A single tyrosine stands among five arginines at the binding site on the target, a DUF4258 domain-containing protein from Actinomycetota. The binder is a nanobody, and both chains are numbered sequentially, without an antibody numbering scheme. All structures and outcomes here come from computation, not from measured affinities.

Target sequence: MTADYNFTVAGLRRVLSRDLSPAAVWQVLGSDRRVIRRADPYVLVIGISDTGDYLAVLVQPAGEDDGEDLGWDVVDARPLDEQEREAFNKITGRTP

Starting nanobody: EVQLVESGGGLVQAGGSLRLSCVASGINNSSSPMAWYRQPPGNERDWVATIFDEITSYADSVKGRFTVSRDNAKNTLYLQMNSLEPEDTATYYCWDTLFDIWGQGTLVTVSS

This is the structural model for those sequences.
Amino acid sequence: MTADYNFTVAGLRRVLSRDLSPAAVWQVLGSDRRVIRRADPYVLVIGISDTGDYLAVLVQPAGEDDGEDLGWDVVDARPLDEQEREAFNKITGRTP
Amino acid sequence: EVQLVESGGGLVQAGGSLRLSCVASGINNSSSPMAWYRQPPGNERDWVATIFDEITSYADSVKGRFTVSRDNAKNTLYLQMNSLEPEDTATYYCWDTLFDIWGQGTLVTVSS
């Protein structure tokens, strides 16, 4: 039941430049209340970190090596704004 | 009410250019993941371009000819289409992936 996630170099730089912790990104990616959206060619994962930060995390398949899936690359992440948090809460049934 | 409205479509000769606009209302989409799709006559809706923050990606068939951008002050997503070919004829849609909202589409016809 474990997905393998790794940052691209650029993805880690983007996350850190926004003062986001990589741990919060991992928490969102592992959340049981996450919302997953298609964002061709990417996938968008939206959730809440353990400290209550709402994040949108952009991932892409990392490809394959010898037929083995390499998991997913995290290419960007950013916080949700107020309207986006409200929409997420509606979709997931959370109260503010 | 949250809406996306595309505009800028029309008839253009091959080799010409058009700029499509997608205006969002009821949301601030300044950092929202946005995409352009197109549906050629009698075909499925195909992905064209995506923008997330500063990241852009393009379908191979449009790379080097199309540019996606946004103007946050106007809450507007753009698709600049250059060197248009008859195969680019389609209804073009914008899509806000976070809110899962599509526009109504704008028709682009490229004549030879």

In the starting model, the binder's CDR1 loop meets the target's Arg78 and Gln83. CDR2 covers a strand surface that includes Tyr42, Leu44 and Leu58, while framework residues reach the loop at Asp40. CDR3 runs from the target's Arg37 to the helix bearing Glu84. Each trial makes several swaps in the parent sequence, meaning the best design so far.

## Trial 1

With histidine in place of Ile27 and arginine in place of both Thr50 and Thr97, the target is predicted to be bound far worse than by the parent sequence. No reliable complex emerges. The threonines had hydrogen-bonded to the target at Asp40 and Arg37, and long cationic side chains may fit poorly along this arginine-bearing stretch.

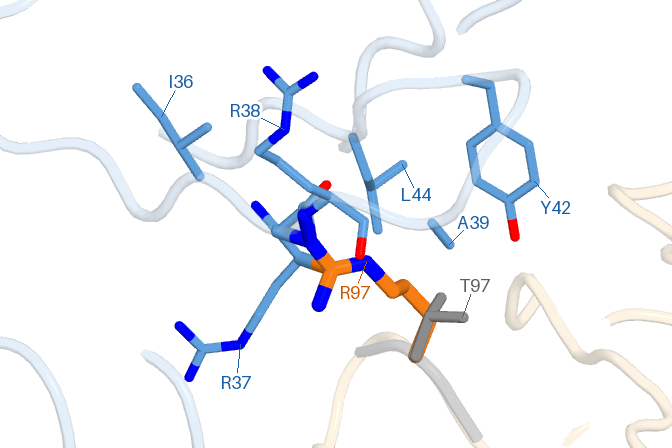
Arginine (orange) in place of Thr97 (gray), with target residues including Arg37, Arg38 and Ala39 in blue. Each close-up shows one of several predicted models, with close polar atoms joined by dashes; the discussion ignores those that don't recur across predictions.

## Trial 2

When glutamine in place of Phe52 and glycine in place of Asp53 are modeled, the complex is destabilized. Phe52 had rested against the target's Leu44, Leu58, Asp76 and Arg78, whereas glutamine keeps only Leu58. Glycine gives up the salt bridge to the target's Arg18. Either loss could account for the result.

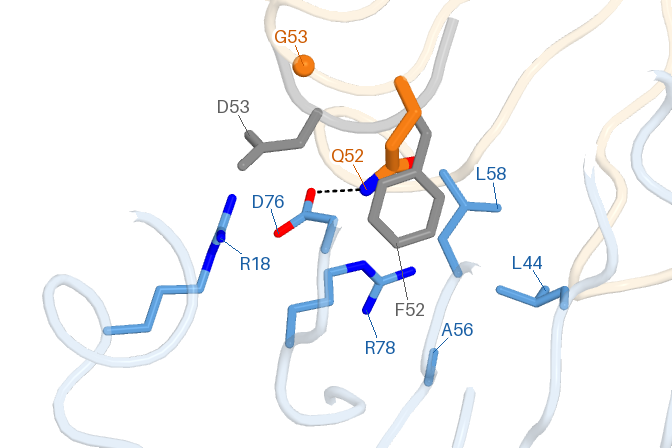
Glutamine in place of Phe52 and glycine in place of Asp53, near the target's Arg18, Leu58 and Arg78.

## Trial 3

With threonine in place of Ile27 and proline in place of Phe99, the binder appears to bind less tightly in the prediction. The model settles on no dependable arrangement. Ile27 had only grazed the target, but Phe99 lay along its helix at Gln83, Glu84 and Ala87, making the missing ring the likelier cause.

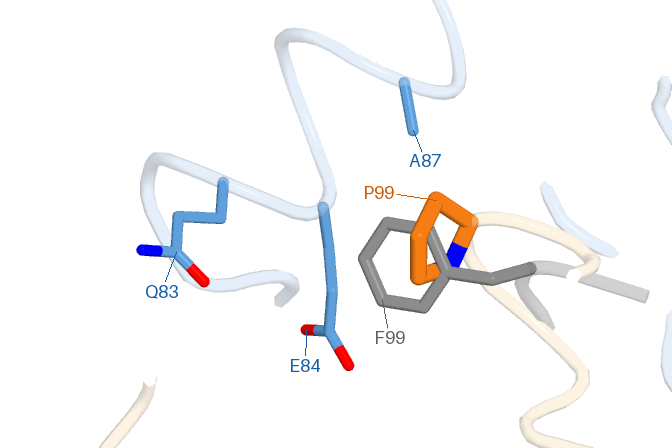
Proline in place of Phe99, beside the target's Gln83, Glu84 and Ala87.

## Trial 4

The predicted outcome of glycine in place of Ser31 and lysine in place of Thr97 is a loss of binding. Glycine retains the backbone hydrogen bond to the target's Arg78 but loses serine's side-chain contacts. Lysine adds packing and a hydrogen bond at the target's Arg38, though its charge may be unwelcome there.

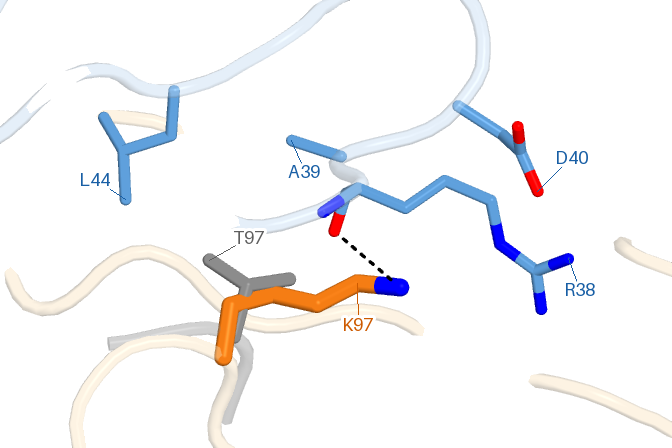
Lysine in place of Thr97, near the target's Arg38 and Ala39.

## Trial 5

The mutant with histidine in place of Pro33 and leucine in place of Ser57 is expected to bind less avidly than the parent sequence. Histidine touches the target's Leu44 as proline did. Leucine cannot reproduce serine's hydrogen bond to the target's Tyr42, and the binder's Trp47 and Thr50 lose their bonds to the Asp40 backbone, suggesting a disturbed fit along that loop.

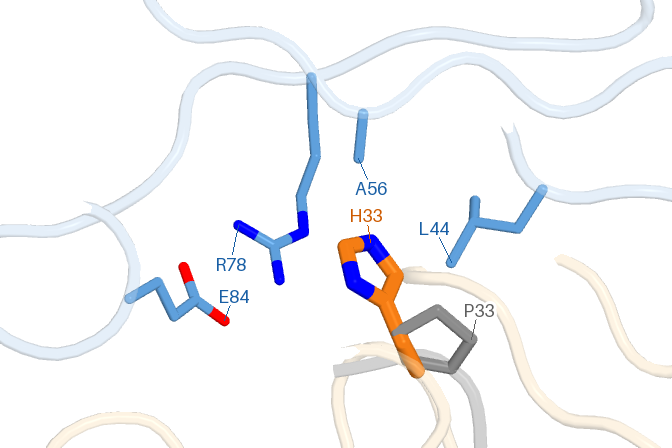
Histidine in place of Pro33, near the target's Leu44 and Arg78.

## Trial 6

Relative to the parent sequence, arginine in place of Thr50 and tyrosine in place of Trp95 seem to disfavor the modeled complex. No trustworthy structure is obtained. Trp95 had leaned on the target's Arg38, and Thr50 had bonded to its Asp40 backbone. Arginine may be too long here, but the swaps cannot be separated.

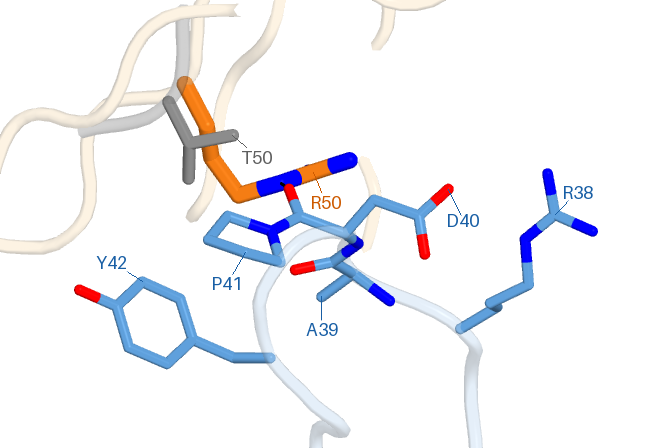
Arginine in place of Thr50, beside the target's Asp40, Pro41 and Tyr42.

## Trial 7

With phenylalanine in place of Ile27 and leucine in place of Thr50, the target is predicted to be bound worse than by the parent sequence. Position 27 still only brushes the target's Gln83. Leucine trades the hydrogen bond at the target's Asp40 for contact with Tyr42 and Leu58, and the binder's Trp47 also loses its Asp40 bond. Added nonpolar contact apparently does not compensate.

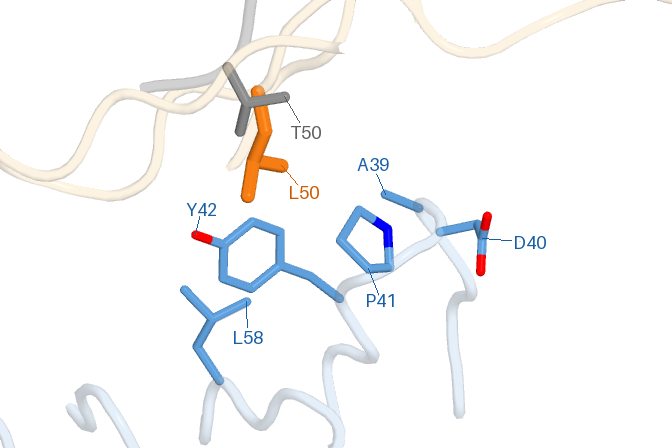
Leucine in place of Thr50, near the target's Asp40, Tyr42 and Leu58.

## Trial 8

When tyrosine in place of Thr97 and aspartate in place of Phe99 are modeled, the complex is strongly destabilized. The binder cannot be placed with confidence. Aspartate would substitute a negative charge for a ring beside the target's Glu84, and tyrosine may crowd the strand at Ala39.

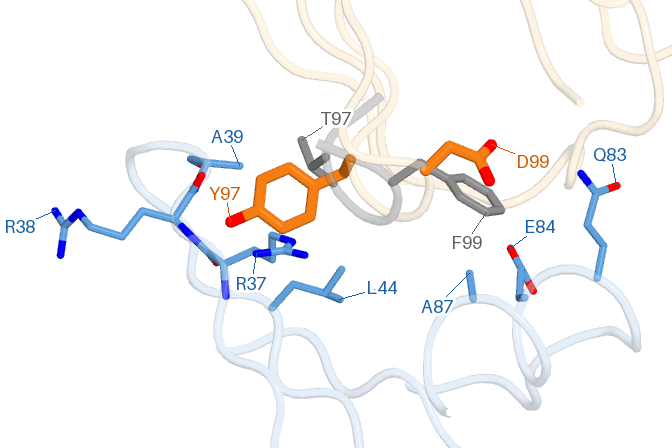
Tyrosine in place of Thr97 and aspartate in place of Phe99, near the target's Ala39, Glu84 and Ala87.

## Trial 9

With alanine in place of Ser32, isoleucine in place of Thr97 and proline in place of Leu98, predicted binding appears less tight. The arrangement of the complex is uncertain. Ser32 had made only marginal contact, while Leu98 had reached the target's Ile46 and Glu84. Proline would shorten that reach and constrain CDR3, possibly masking any effect of isoleucine.

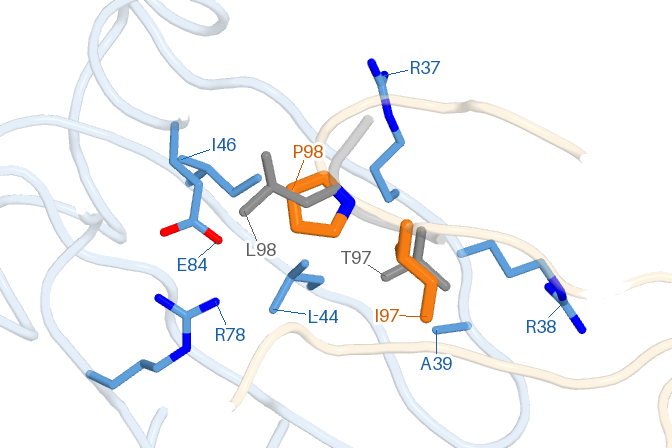
Proline in place of Leu98 and isoleucine in place of Thr97, near the target's Arg37, Ile46 and Glu84.

## Trial 10

The computed outcome of leucine in place of Phe52, phenylalanine in place of Ile55 and histidine in place of Thr97 is a large loss of binding. No credible complex is available to explain it. Phe52 and Ile55 had together covered the target surface around Leu58, Val75 and Asp76, where shape may matter as much as hydrophobicity.

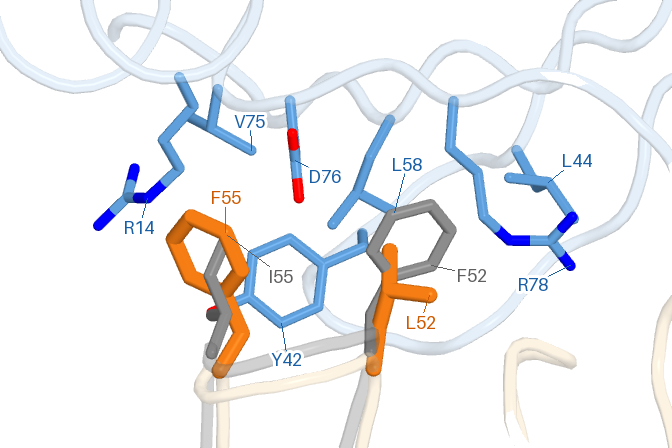
Phenylalanine in place of Ile55 and leucine in place of Phe52, near the target's Tyr42, Leu58 and Asp76.

## Trial 11

The mutant with glutamine in place of Glu54 and tyrosine in place of Ser57 should, by prediction, bind less avidly than the parent sequence. Position 54 loses only a faint contact with the target's Arg14. Tyrosine reaches the target's Leu58 but forfeits the Tyr42 hydrogen bond. The binder's Thr50 and Ile55 also lose contacts, as if displaced by the ring.

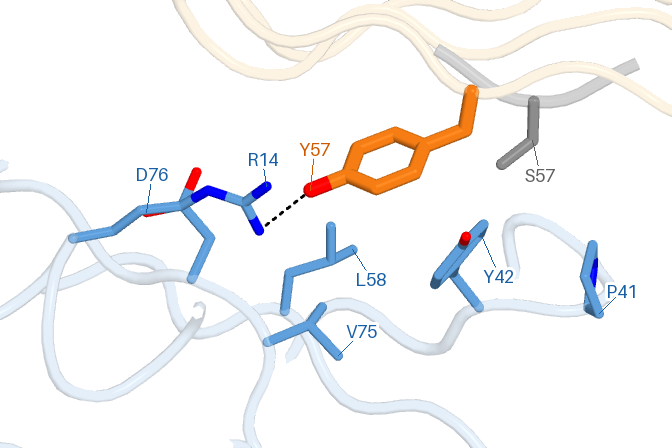
Tyrosine in place of Ser57, near the target's Pro41, Tyr42 and Leu58.

## Trial 12

Relative to the parent sequence, isoleucine in place of Pro33 and phenylalanine in place of Ile55 seem to disfavor the predicted complex. Position 33 still meets the target's Leu44. Phenylalanine gains the target's Leu58 but leaves Arg14 and Asp76, and the binder's hydrogen bonds to the Asp40 backbone disappear. The larger side chain may shift CDR2.

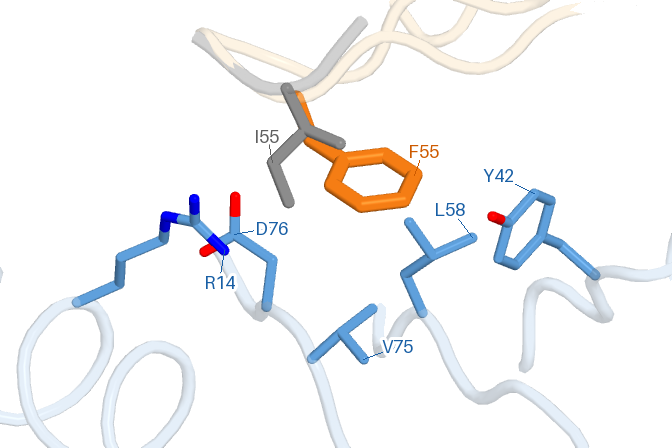
Phenylalanine in place of Ile55, among the target's Arg14, Tyr42, Leu58 and Val75.

## Trial 13

With tyrosine in place of Phe52 and threonine in place of Phe99, the target is expected to be bound worse than by the parent sequence. Tyrosine hydrogen-bonds to the target's Asp76 but leaves Leu44 and Arg78, while threonine scarcely reaches the helix. The binder's Asp53 loses its salt bridge to Arg18, and its Asp100 gains one to Arg37. The new polar contacts seem insufficient to offset these losses.

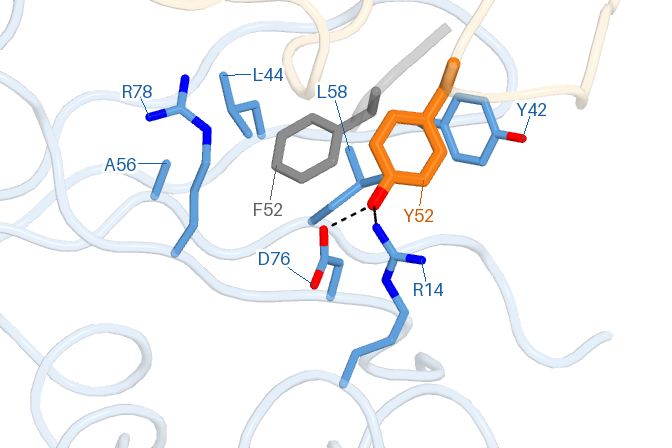
Tyrosine in place of Phe52, near the target's Leu44, Leu58 and Asp76.

## Trial 14

When aspartate in place of Ser31 and methionine in place of Thr50 are modeled, the complex is destabilized. Despite its charge, aspartate keeps only a backbone hydrogen bond to the target's Arg78. Methionine, like leucine, contacts the target's Tyr42 and Leu58 at the expense of the Asp40 bond, again suggesting that position 50 suits a small hydroxyl-bearing residue.

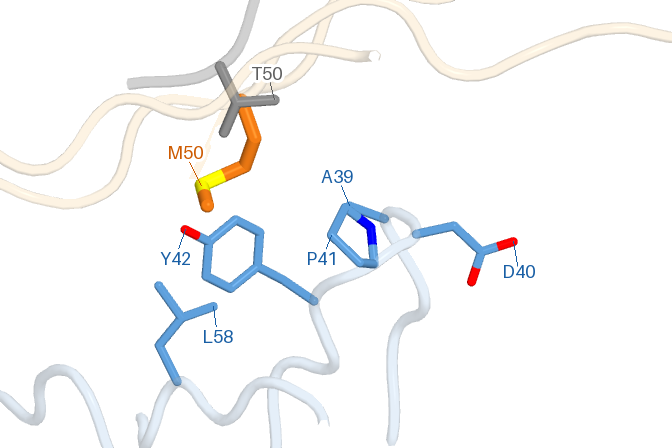
Methionine in place of Thr50, near the target's Asp40, Tyr42 and Leu58.

## Trial 15

With aspartate in place of Pro33, asparagine in place of Ser57 and phenylalanine in place of Leu98, the binder appears to bind more tightly in the prediction. Aspartate exchanges contact with the target's Leu44 for a salt bridge to Arg78. Asparagine preserves the Tyr42 hydrogen bond that leucine and tyrosine lacked. Phenylalanine keeps the target's Ile46 and Glu84, extends to Leu80 and Ala87, and bonds through its backbone to Arg37. Charge pairing and fuller packing plausibly both contribute, and all three swaps enter the parent sequence.

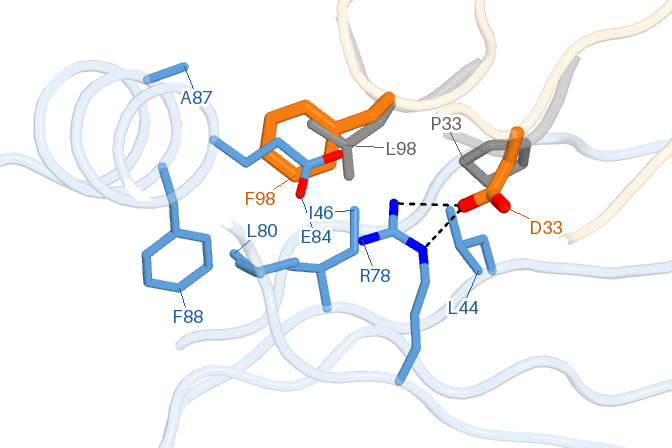
Phenylalanine in place of Leu98 and aspartate in place of Pro33, near the target's Ile46, Arg78 and Leu80.

## Trial 16

The predicted outcome of lysine in place of Asn29 and valine in place of Thr97 is a gain in binding. Lysine reaches the target's Asp81, where asparagine had no stable contact. In the current parent sequence, Thr97 only rests on the target's Ala39; valine adds packing and a backbone hydrogen bond at Arg37. Its threonine-like size may suit this strand. Both swaps are kept, although the binder's Ser31 and Tyr37 lose hydrogen bonds.

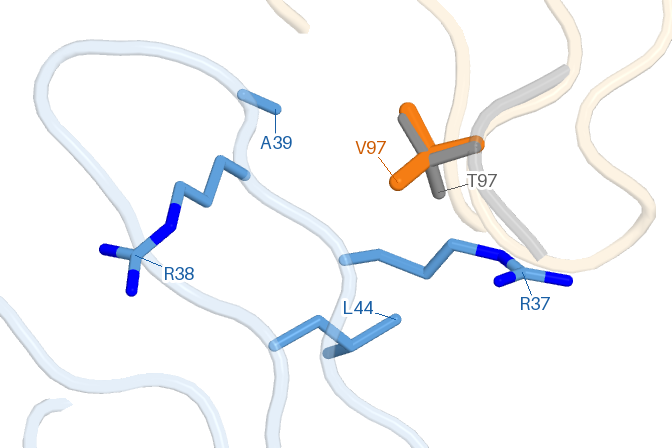
Valine in place of Thr97, beside the target's Arg37, Ala39 and Leu44.

## Trial 17

The mutant with glycine in place of Asp53, valine in place of Ile55 and leucine in place of Phe98 is predicted to bind far less avidly than the parent sequence. Glycine again removes the salt bridge to the target's Arg18, and leucine falls short of its Ile46. Valine keeps the target's Arg14 and Asp76 and adds Leu58, so the other two swaps are the more evident suspects.

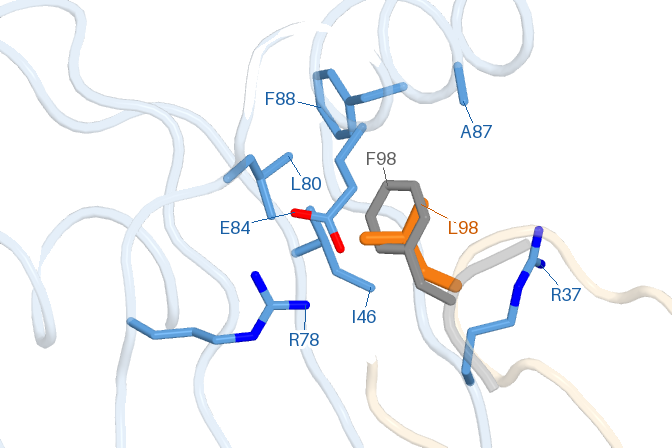
Leucine in place of Phe98, near the target's Ile46, Leu80 and Glu84.

## Trial 18

Relative to the parent sequence, arginine in place of Ser31 and glutamate in place of Asp53 seem to favor the modeled complex. Position 31, by now free of lasting contacts, gains only glancing ones with the target's Arg78 and Glu84. Glutamate keeps the Arg18 salt bridge, lies against Arg18 and Arg78, and no longer sits close to the target's like-charged Asp76. Its extra length is the likelier benefit, though it is not tested alone. Both swaps are retained.

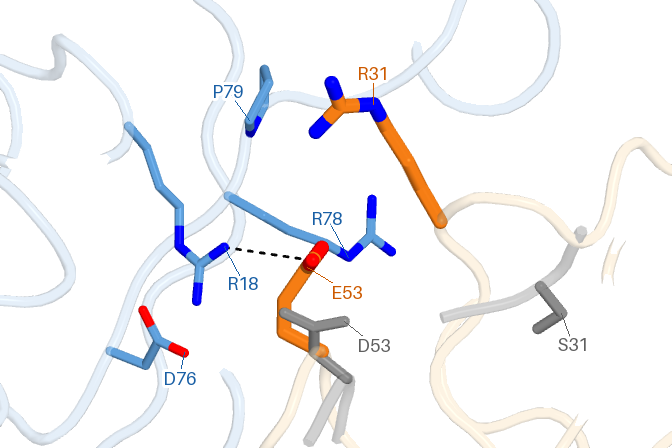
Glutamate in place of Asp53 and arginine in place of Ser31, near the target's Arg18, Asp76 and Arg78.

## The final design

The best design comes from trial 18 and carries Lys29, Arg31, Asp33, Glu53, Asn57, Val97 and Phe98. Its interface is modeled with confidence, and it is predicted to bind far better than the starting nanobody.

Final sequence: EVQLVESGGGLVQAGGSLRLSCVASGINKSRSDMAWYRQPPGNERDWVATIFEEITNYADSVKGRFTVSRDNAKNTLYLQMNSLEPEDTATYYCWDVFFDIWGQGTLVTVSS

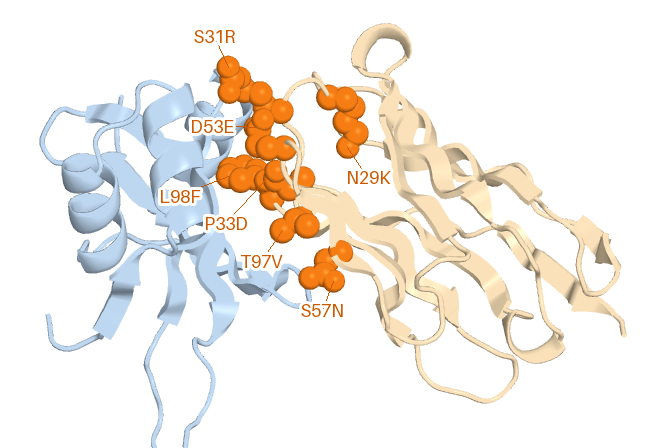
The whole final complex, with the target in pale blue, the binder in pale orange and the changed side chains as orange spheres.

## What the target wants from a binder

The predictions favor acidic residues at binder positions 33 and 53, paired with the target's Arg78 and Arg18. They favor phenylalanine at 52 over the target's Leu44 and Leu58, with isoleucine alongside at 55. Phenylalanine also suits 98, against the target's Ile46 and Leu80, and 99, along the helix at Ala87.

The target's loop and adjoining strand appear to need compact partners: threonine at binder position 50, bonded with Trp47 to the Asp40 backbone; serine or asparagine at 57, bonded to Tyr42; and valine at 97, against Arg37 and Ala39.

The predictions disfavor bulky side chains at binder positions 50 and 57, cationic or aromatic ones at 97, glycine at 53, proline at 98 or 99, and replacement of Phe52 or Phe99. Because every trial combines swaps, these preferences are inferences from recurring patterns.